# An antibody Fv against a pentapeptide repeat protein

The target is a pentapeptide repeat-containing protein from Gammaproteobacteria, possibly a single domain of it. The site lies mostly in loops and mixes acidic, basic and neutral polar side chains.

Target sequence: MRNLFAPSLVGLRLQKSSFLFAKFRDCLFEETELRKSDFTESEFYNTEFRHCDLSRCDFSLTDGLDINHEINNISSMKIHQDAGFIILRRMGVIIS

Starting Fv: VH: QVQLVESGAEVKKPGSSVKVSCKASGGNFDDLIISWVRQAPGRGLEWMGRFRVYRSTPNYAQNFPGRVTITADKSTSTVYMELRSLTSDDTAVYYCARTLNGRYFPVWGQGTMVTVSS VL: AIRMTQSPSTLSASVGDRVTITCRASQTIDDVLAWYQQKPGKAPKLLIYDSDILDSGVPSRFSGSGSGTEFTLTISSLQPDDFATYYCQQADPDYPLTFGQGTRLEIK

Backbone model:
């Protein structure tokens, strides 16, 4: 699937899925099982993850990823540096 | 981060109900999913249900059919668990706990002892 | 429901010992398993989640391993503060949350 447009993905079992080069626009993932999934080079616009299992996912080379680490399981995620800075800012770290 | 403080111990008669409160502080209340877990004396842990504050929706364990109601008051950042039709088998410590992605419990309240005796 | 069975039920060991507690699931739960420590009169404390990830602030002498149906919690050098009951918990998204029956660790 290359383009997702405003879906609400609630309670779905999507572990070990491939979302390579996908575009997510206005999407909501809520309580979604995504662990061990590949999001490499995917783009995210106004897309939220709430209470998801994102553990061991590959988010390498993504753009626009914003994950609230306090409510999602992010253990062992691979992330692009931009997403890493967003997580650090959510933790209260000042990046200069 | 998030801290959970529960209401005080209660002594109840069989056939009555109990409502335990769980006040959250130190985080965004709307982001919380709160589970209730009980532990009878000398026994293990038993999950009772959860409440998603953002959606204002509960899910209940099958072991308590029709007996559990979980609600929240956003103005006081408090989640409530009511257990009805009490028996002596319901004597236990009742914990609220914040969940991580709906499945792990990194933060627990201090527990509320509920004693059901005739 | 997924049954979680811990062994042993009670374990006696001396300070400095390496101890291992086992948890077996009645069916595969991948690595979606947590370990908790509970001391008398206290709430459980999360030690490990996702089979082998230490929670923040947990001493490095604690470690977890396993996947599928068999999991272990290891304390590499037992300390007096480790006297407690330990619970495993499965969190497979297809099934209600269940806990193991507990392992009581007693200091010899």
């Amino acid at each position: 699937m290359r383009n997702l447009f405003a879906p609400s993905l609630v309670g779905l079992r999507l572990q070990k899925s491939s979302f390579l080069f996908a575009k997510f626009r206005d999407c909501l993932f809520e309580e979604t099982e995504l662990r061990k999934s590949d999001f490499t080079e995917s783009e995210f616009y106004n897309t939220e993850f709430r209470h998801c299992d994102l553990s061991r996912c590959d988010f390498s080379l993504t753009d626009g990823l914003d994950i609230n680490h306090e409510i999602n399981n992010i253990s062992s995620m691979k992330i692009h540096q931009d997403a890493g800075f967003i997580i650090l800012r959510r933790m209260g770290v000042i990046i200069s | 981060q998030v801290q959970l403080v529960e209401s005080g111990a209660e002594v109840k008669k069989p056939g009555s109900s109990v409502k335990v409160s769980c006040k959250a502080s130190g985080g965004n209340f709307d982001d919380l999913i709160i589970s209730w877990v009980r532990q009878a004396p000398g026994r293990g842990l038993e999950w009772m249900g959860r409440f998603r504050v953002y959606r204002s929706t509960p899910n209940y364990a099958q072991n308590f059919p029709g007996r559990v109601t979980i609600t929240a008051d956003k103005s006081t950042s408090t989640v409530y668990m009511e257990l009805r039709s009490l028996t002596s088998d319901d004597t236990a410590v009742y914990y609220c706990a914040r969940t991580l992605n709906g499945r792990y419990f990194p933060v627990w309240g201090q527990g509320t002892m509920v004693t059901v005796s005739s | 429901a997924i049954r979680m069975t811990q062994s042993p039920s009670t374990l006696s060991a001396s300070v400095g010992d390496r101890v291992t507690i086992t948890c077996r699931a009645s069916q595969t739960i991948d690595d979606v398993l947590a370990w908790y420590q509970q001391k008398p009169g206290k709430a459980p404390k999360l030690l490990i989640y996702d089979s082998d990830i230490l929670d923040s602030g947990v001493p490095s002498r604690f470690s977890g391993s396993g996947s599928g149906t068999e999991f272990t919690l290891t304390i590499s050098s037992l300390q007096p503060d480790d006297f407690a009951t330990y619970y495993c918990q499965q969190a497979d998204p297809d099934y209600p949350l269940t806990f193991g029956q507990g392992t009581r660790l007693e200091i010899k």

Heavy- and light-chain residues carry the prefixes H: and L:, and unprefixed residues belong to the target. Numbering is sequential along each chain. Every structure and outcome here is a model's prediction, and none comes from the lab. Each mutant is built on the working design, the best so far, and compared with it.

## CDR-H1 and the acidic light-chain loops

What does H:D30G do? It is predicted to be harmless, with no gain. The backbone hydrogen bond from H:D30 to R50 fades to a marginal contact, while L:Y49 settles against S75. That bond appears dispensable, and the starting Fv remains the working design.

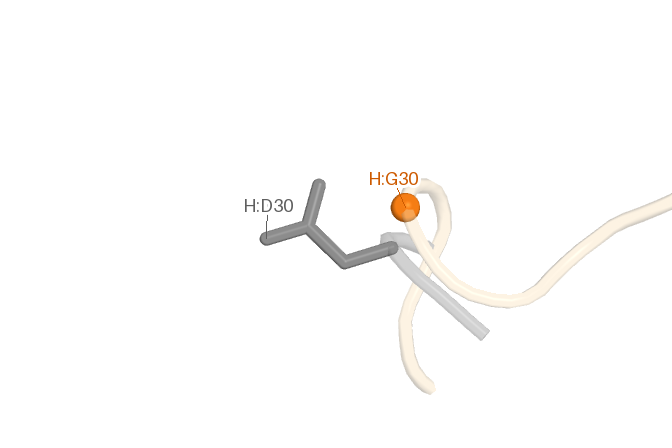
The H:D30G edit, with no target residue near enough to draw; close-ups show the old side chain in gray, the new one in orange and target residues in blue. These views use one predicted model apiece and draw its polar contacts as dashes; only those that persist from model to model count as bonds in the text.

How does L:D94V fare? The modelled interface is about as good as before, and the edit is not kept. Valine gives up the CDR-L3 salt bridge to R13, but nearby L:D92 takes it over, which may cushion the loss.

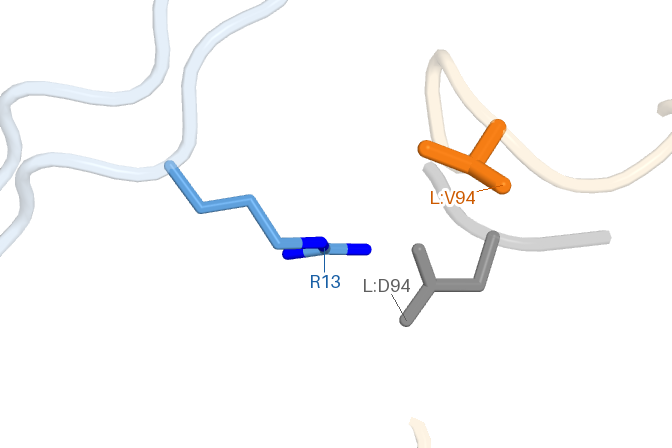
L:D94V beside R13, with the old binder laid onto the new pose.

What happens with H:D31S? This mutant is less likely to bind, by the model, and is dropped. H:D31 forms a salt bridge with R50, makes a backbone hydrogen bond to H51 and rests against I71. With serine the model cannot place the Fv reliably, so loss of the charge is only a plausible cause.

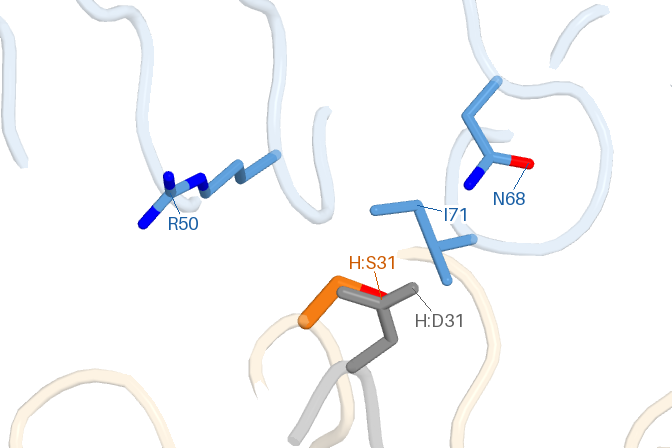
H:D31S with R50, N68 and I71.

And H:D30Q together with L:D30Y? The pair underperforms in silico and is discarded. The aspartates had supplied, respectively, a backbone hydrogen bond to R50 and salt bridges to R35 and K36. The mutant has no dependable pose, and neither edit can be blamed individually.

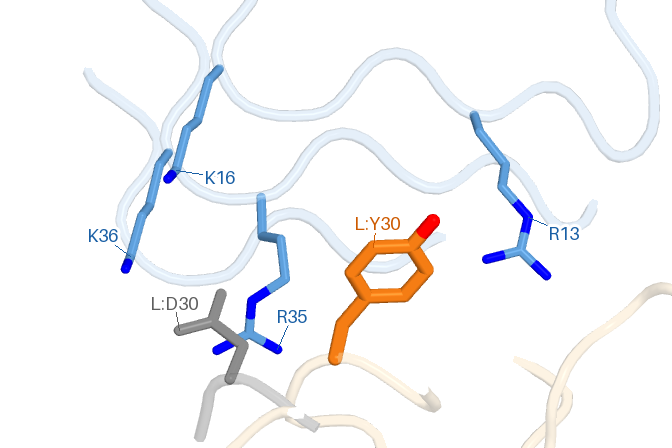
L:D30Y, one edit of the pair, with R13, K16, R35 and K36.

## The heavy chain near E70 and H51

Does H:R98Y matter? The calculation has no real preference, so arginine stays. At this CDR-H3 position tyrosine also hydrogen-bonds to the backbone of E70, an interaction that needs no positive charge. A few heavy-chain contacts with R50 and E31 lapse without evident cost.

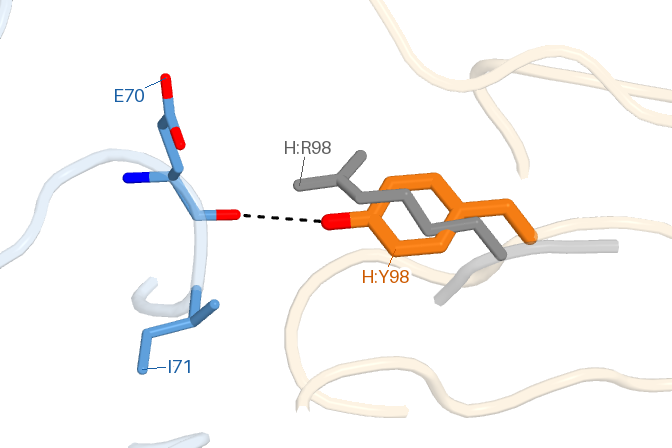
H:R98Y with E70 and I71.

What about H:L32I in CDR-H1? It is predicted to be harmless but is not adopted. Leucine only grazes H51, and isoleucine makes no lasting contact. H:Y54 trades R50 for E30, E31 and H51, a rearrangement that brings no net benefit.

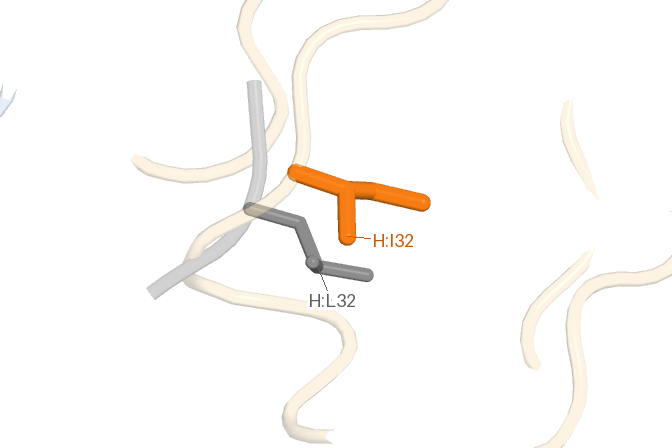
H:L32I, with no target residue close enough to be shown.

## The charged patch of E33, R35 and D53

How does H:R103K compare? It outperforms the starting Fv in silico and becomes the working design. Like arginine, lysine reaches from CDR-H3 to form salt bridges with E33 and D53, although it also lies near the like-charged R35. Elsewhere, L:D30 gains a salt bridge to K16 and L:D31 one to K36, while some heavy-chain contacts disappear. The slimmer cation may let the neighboring loops seat better, since its own contacts do not explain the gain.

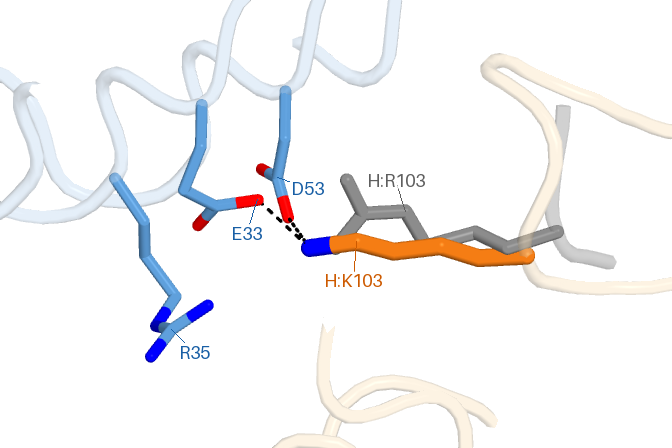
H:R103K with E33, R35 and D53.

What comes of L:V32E in CDR-L1? The modelled interface neither improves nor deteriorates, and valine stays. Glutamate keeps valine's packing against R35 and adds a salt bridge to it, but sits close to the acidic E33 and D53. Attraction and repulsion may cancel.

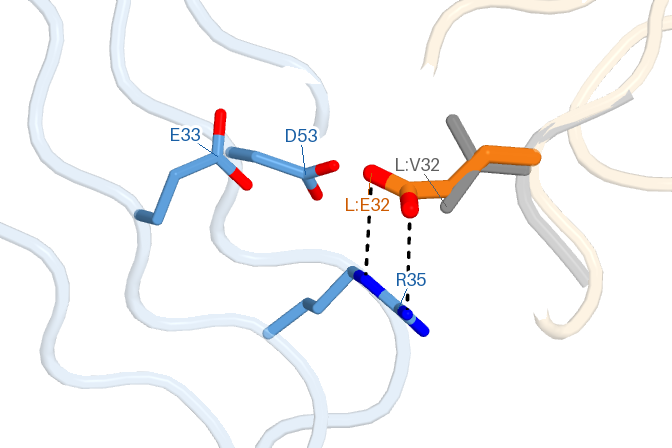
L:V32E with E33, R35 and D53.

And L:V32I at the same position? This mutant is about as likely to bind, by the model, and is set aside. Isoleucine lies against R35 just as valine does, and its extra carbon finds no new partner.

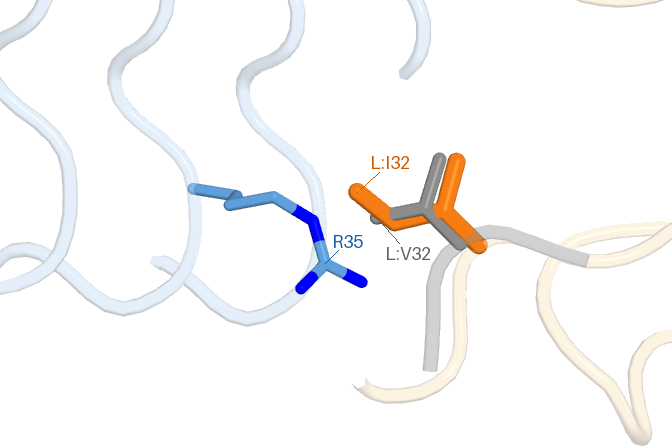
L:V32I next to R35.

## The heavy chain along E30, E31 and R50

What if H:R52H accompanies L:V32I? The combination is predicted to be harmless, leaving the working design unchanged. In CDR-H2, histidine loses arginine's salt bridge to E31 but still touches that residue and hydrogen-bonds to E30. L:I32 again rests on R35. H:R50 picks up a salt bridge to E31, possibly compensating.

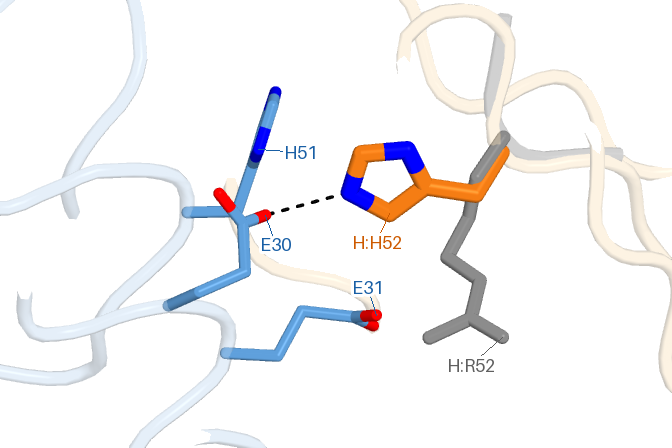
H:R52H, one edit of the pair, with E30, E31 and H51.

How does H:D31H do? It is disfavored by the calculation and dropped. Histidine preserves the backbone hydrogen bond to H51 and the contact with I71, but loses the salt bridge to R50. Taken with the serine result, this suggests that a negative charge suits the position.

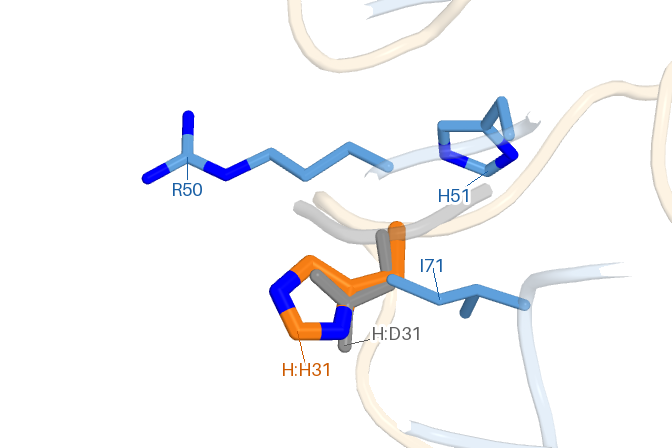
H:D31H with R50, H51 and I71.

What do H:R52K and H:G102F do together? The modelled interface improves, and both edits enter the working design. Lysine retains arginine's packing and salt bridge with E31. Phenylalanine lays a ring against E31, where the CDR-H3 glycine had no stable contact. H:Y54 and H:R55 also engage E31 and H:N101 hydrogen-bonds to D53, while H:L100 leaves I71, N72 and N73. Fuller enclosure of E31 may help, but the credit cannot be divided between the edits.

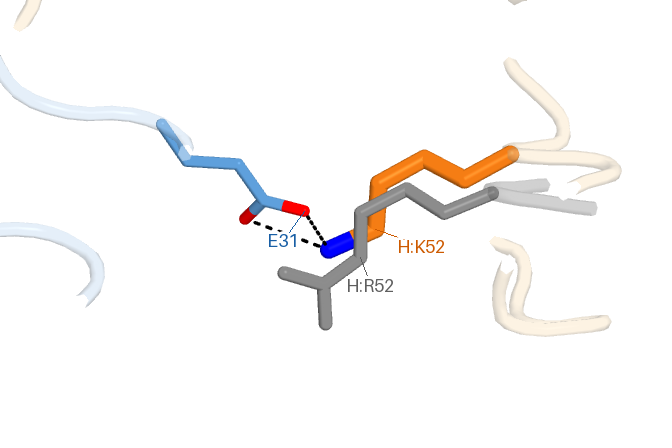
H:R52K, one edit of the pair, beside E31.

## CDR-L1 against R35, K36 and R56

What is the effect of L:D31I? It is predicted to be harmful and is not kept. Aspartate forms salt bridges with R35, K36 and R56, whereas isoleucine merely leans on R35. H:N101 also loses its hold on D53 and N73. A hydrocarbon side chain seems a poor match for this basic cluster.

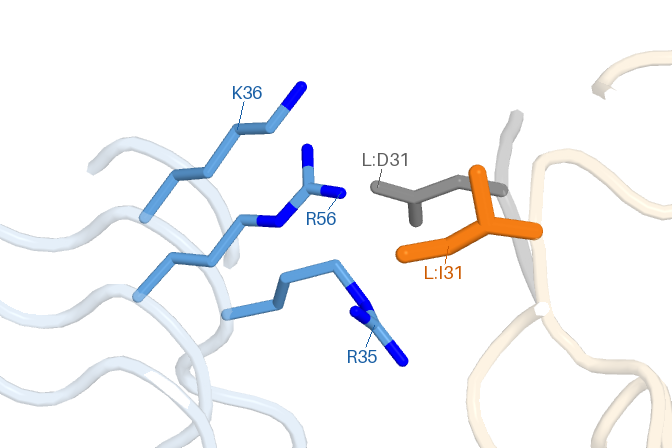
L:D31I with R35, K36 and R56.

And L:D31G? This mutant underperforms in silico, so aspartate stays. Glycine hardly reaches R35, and the same salt bridges and H:N101 contacts vanish, although L:D50 gains a bridge to R56. Since both a bulky and a minimal replacement fall short, the missing charge is the likely cause.

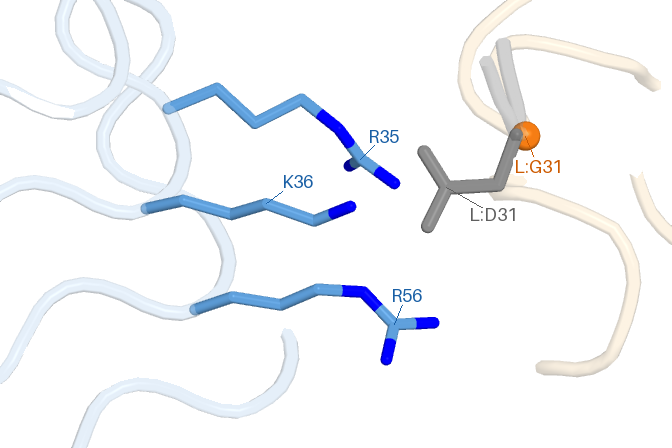
L:D31G with R35, K36 and R56.

## CDR-H3 around D53

What does H:N101V bring? The mutant is far more likely to bind, by the model, and becomes the working design. Asparagine hydrogen-bonds to D53 and touches N73. Valine gives up that bond but nestles against H51, C52, D53, N72 and N73. Even among polar residues, a snug nonpolar group can be worth more than a hydrogen bond, and that seems to apply here.

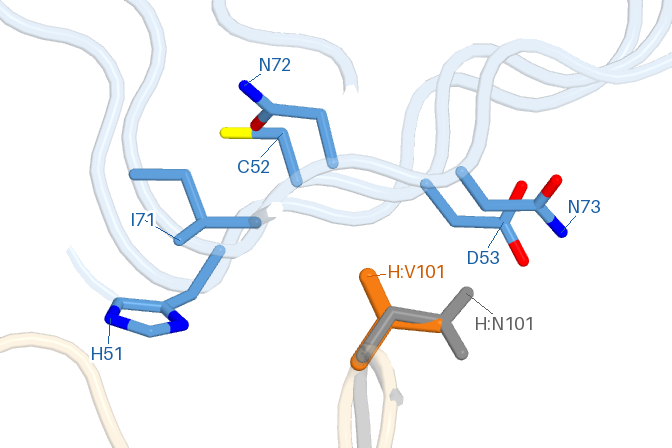
H:N101V with H51, C52, D53, I71, N72 and N73.

How does H:K103W fare? The modelled interface deteriorates sharply, and lysine stays. Tryptophan touches D53 but forms neither of lysine's salt bridges to E33 and D53, and H:I33 loses contact with H51. Removing the like charge near R35 apparently cannot make up for leaving this acidic pair without its cation.

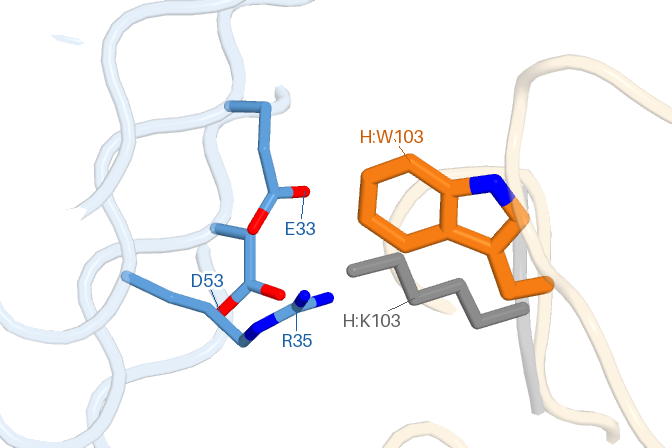
H:K103W with E33, R35 and D53.

What about H:V101L? It is strongly disfavored by the calculation and discarded. Leucine touches the same residues as valine, namely H51, C52, D53, N72 and N73, so the contacts do not explain the drop. Its greater length or different branching may fit the space poorly.

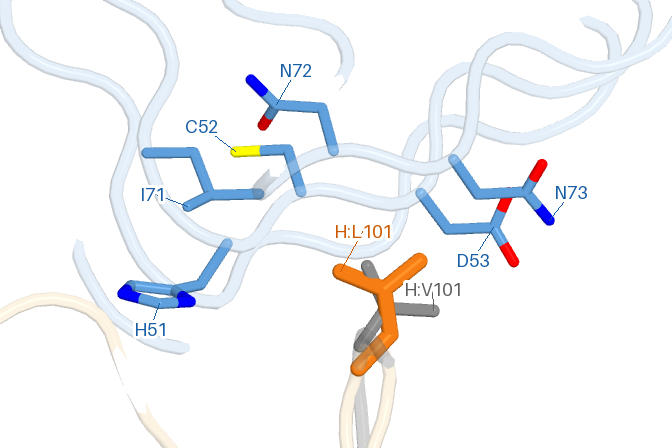
H:V101L with H51, C52, D53, I71, N72 and N73.

## The resulting Fv and what the target prefers

The best design carries H:R52K, H:N101V, H:G102F and H:R103K. It far outperforms the starting Fv in silico, and its interface is predicted with confidence.

Final Fv: VH: QVQLVESGAEVKKPGSSVKVSCKASGGNFDDLIISWVRQAPGRGLEWMGRFKVYRSTPNYAQNFPGRVTITADKSTSTVYMELRSLTSDDTAVYYCARTLVFKYFPVWGQGTMVTVSS VL: AIRMTQSPSTLSASVGDRVTITCRASQTIDDVLAWYQQKPGKAPKLLIYDSDILDSGVPSRFSGSGSGTEFTLTISSLQPDDFATYYCQQADPDYPLTFGQGTRLEIK

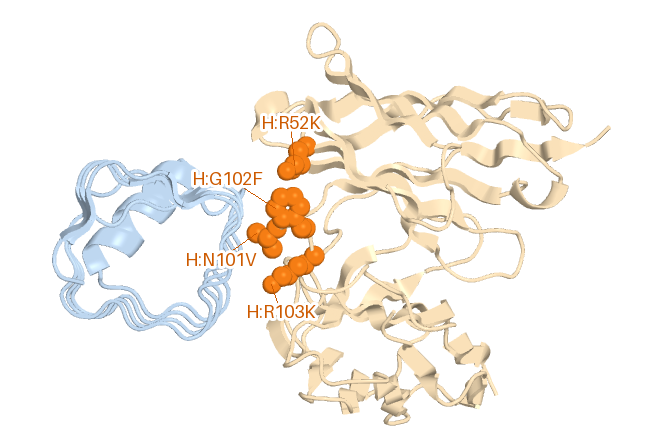
The whole final complex, with the target in pale blue, the binder in pale orange and side chains that differ from the start as orange spheres.

The predictions favor a compact nonpolar side chain at H:101, seated against H51, C52, D53, N72 and N73. Valine does much better there than either asparagine or leucine. Beside it, E33 and D53 call for a cation at H:103, preferably lysine, while R35, K36 and R56 call for an acid at L:31. H:K52 and H:F102 are favored as a pair around E31. Aspartate is also preferred at H:31, near H51 and I71, although its salt bridge to R50 is absent from the final model.

Other positions look more forgiving, since H:D30G, H:L32I, H:R98Y, L:V32E, L:V32I and L:D94V each change little. The predictions argue against removing the charge at H:31 or L:31, combining H:D30Q with L:D30Y, placing tryptophan at H:103, or enlarging H:101 from valine to leucine.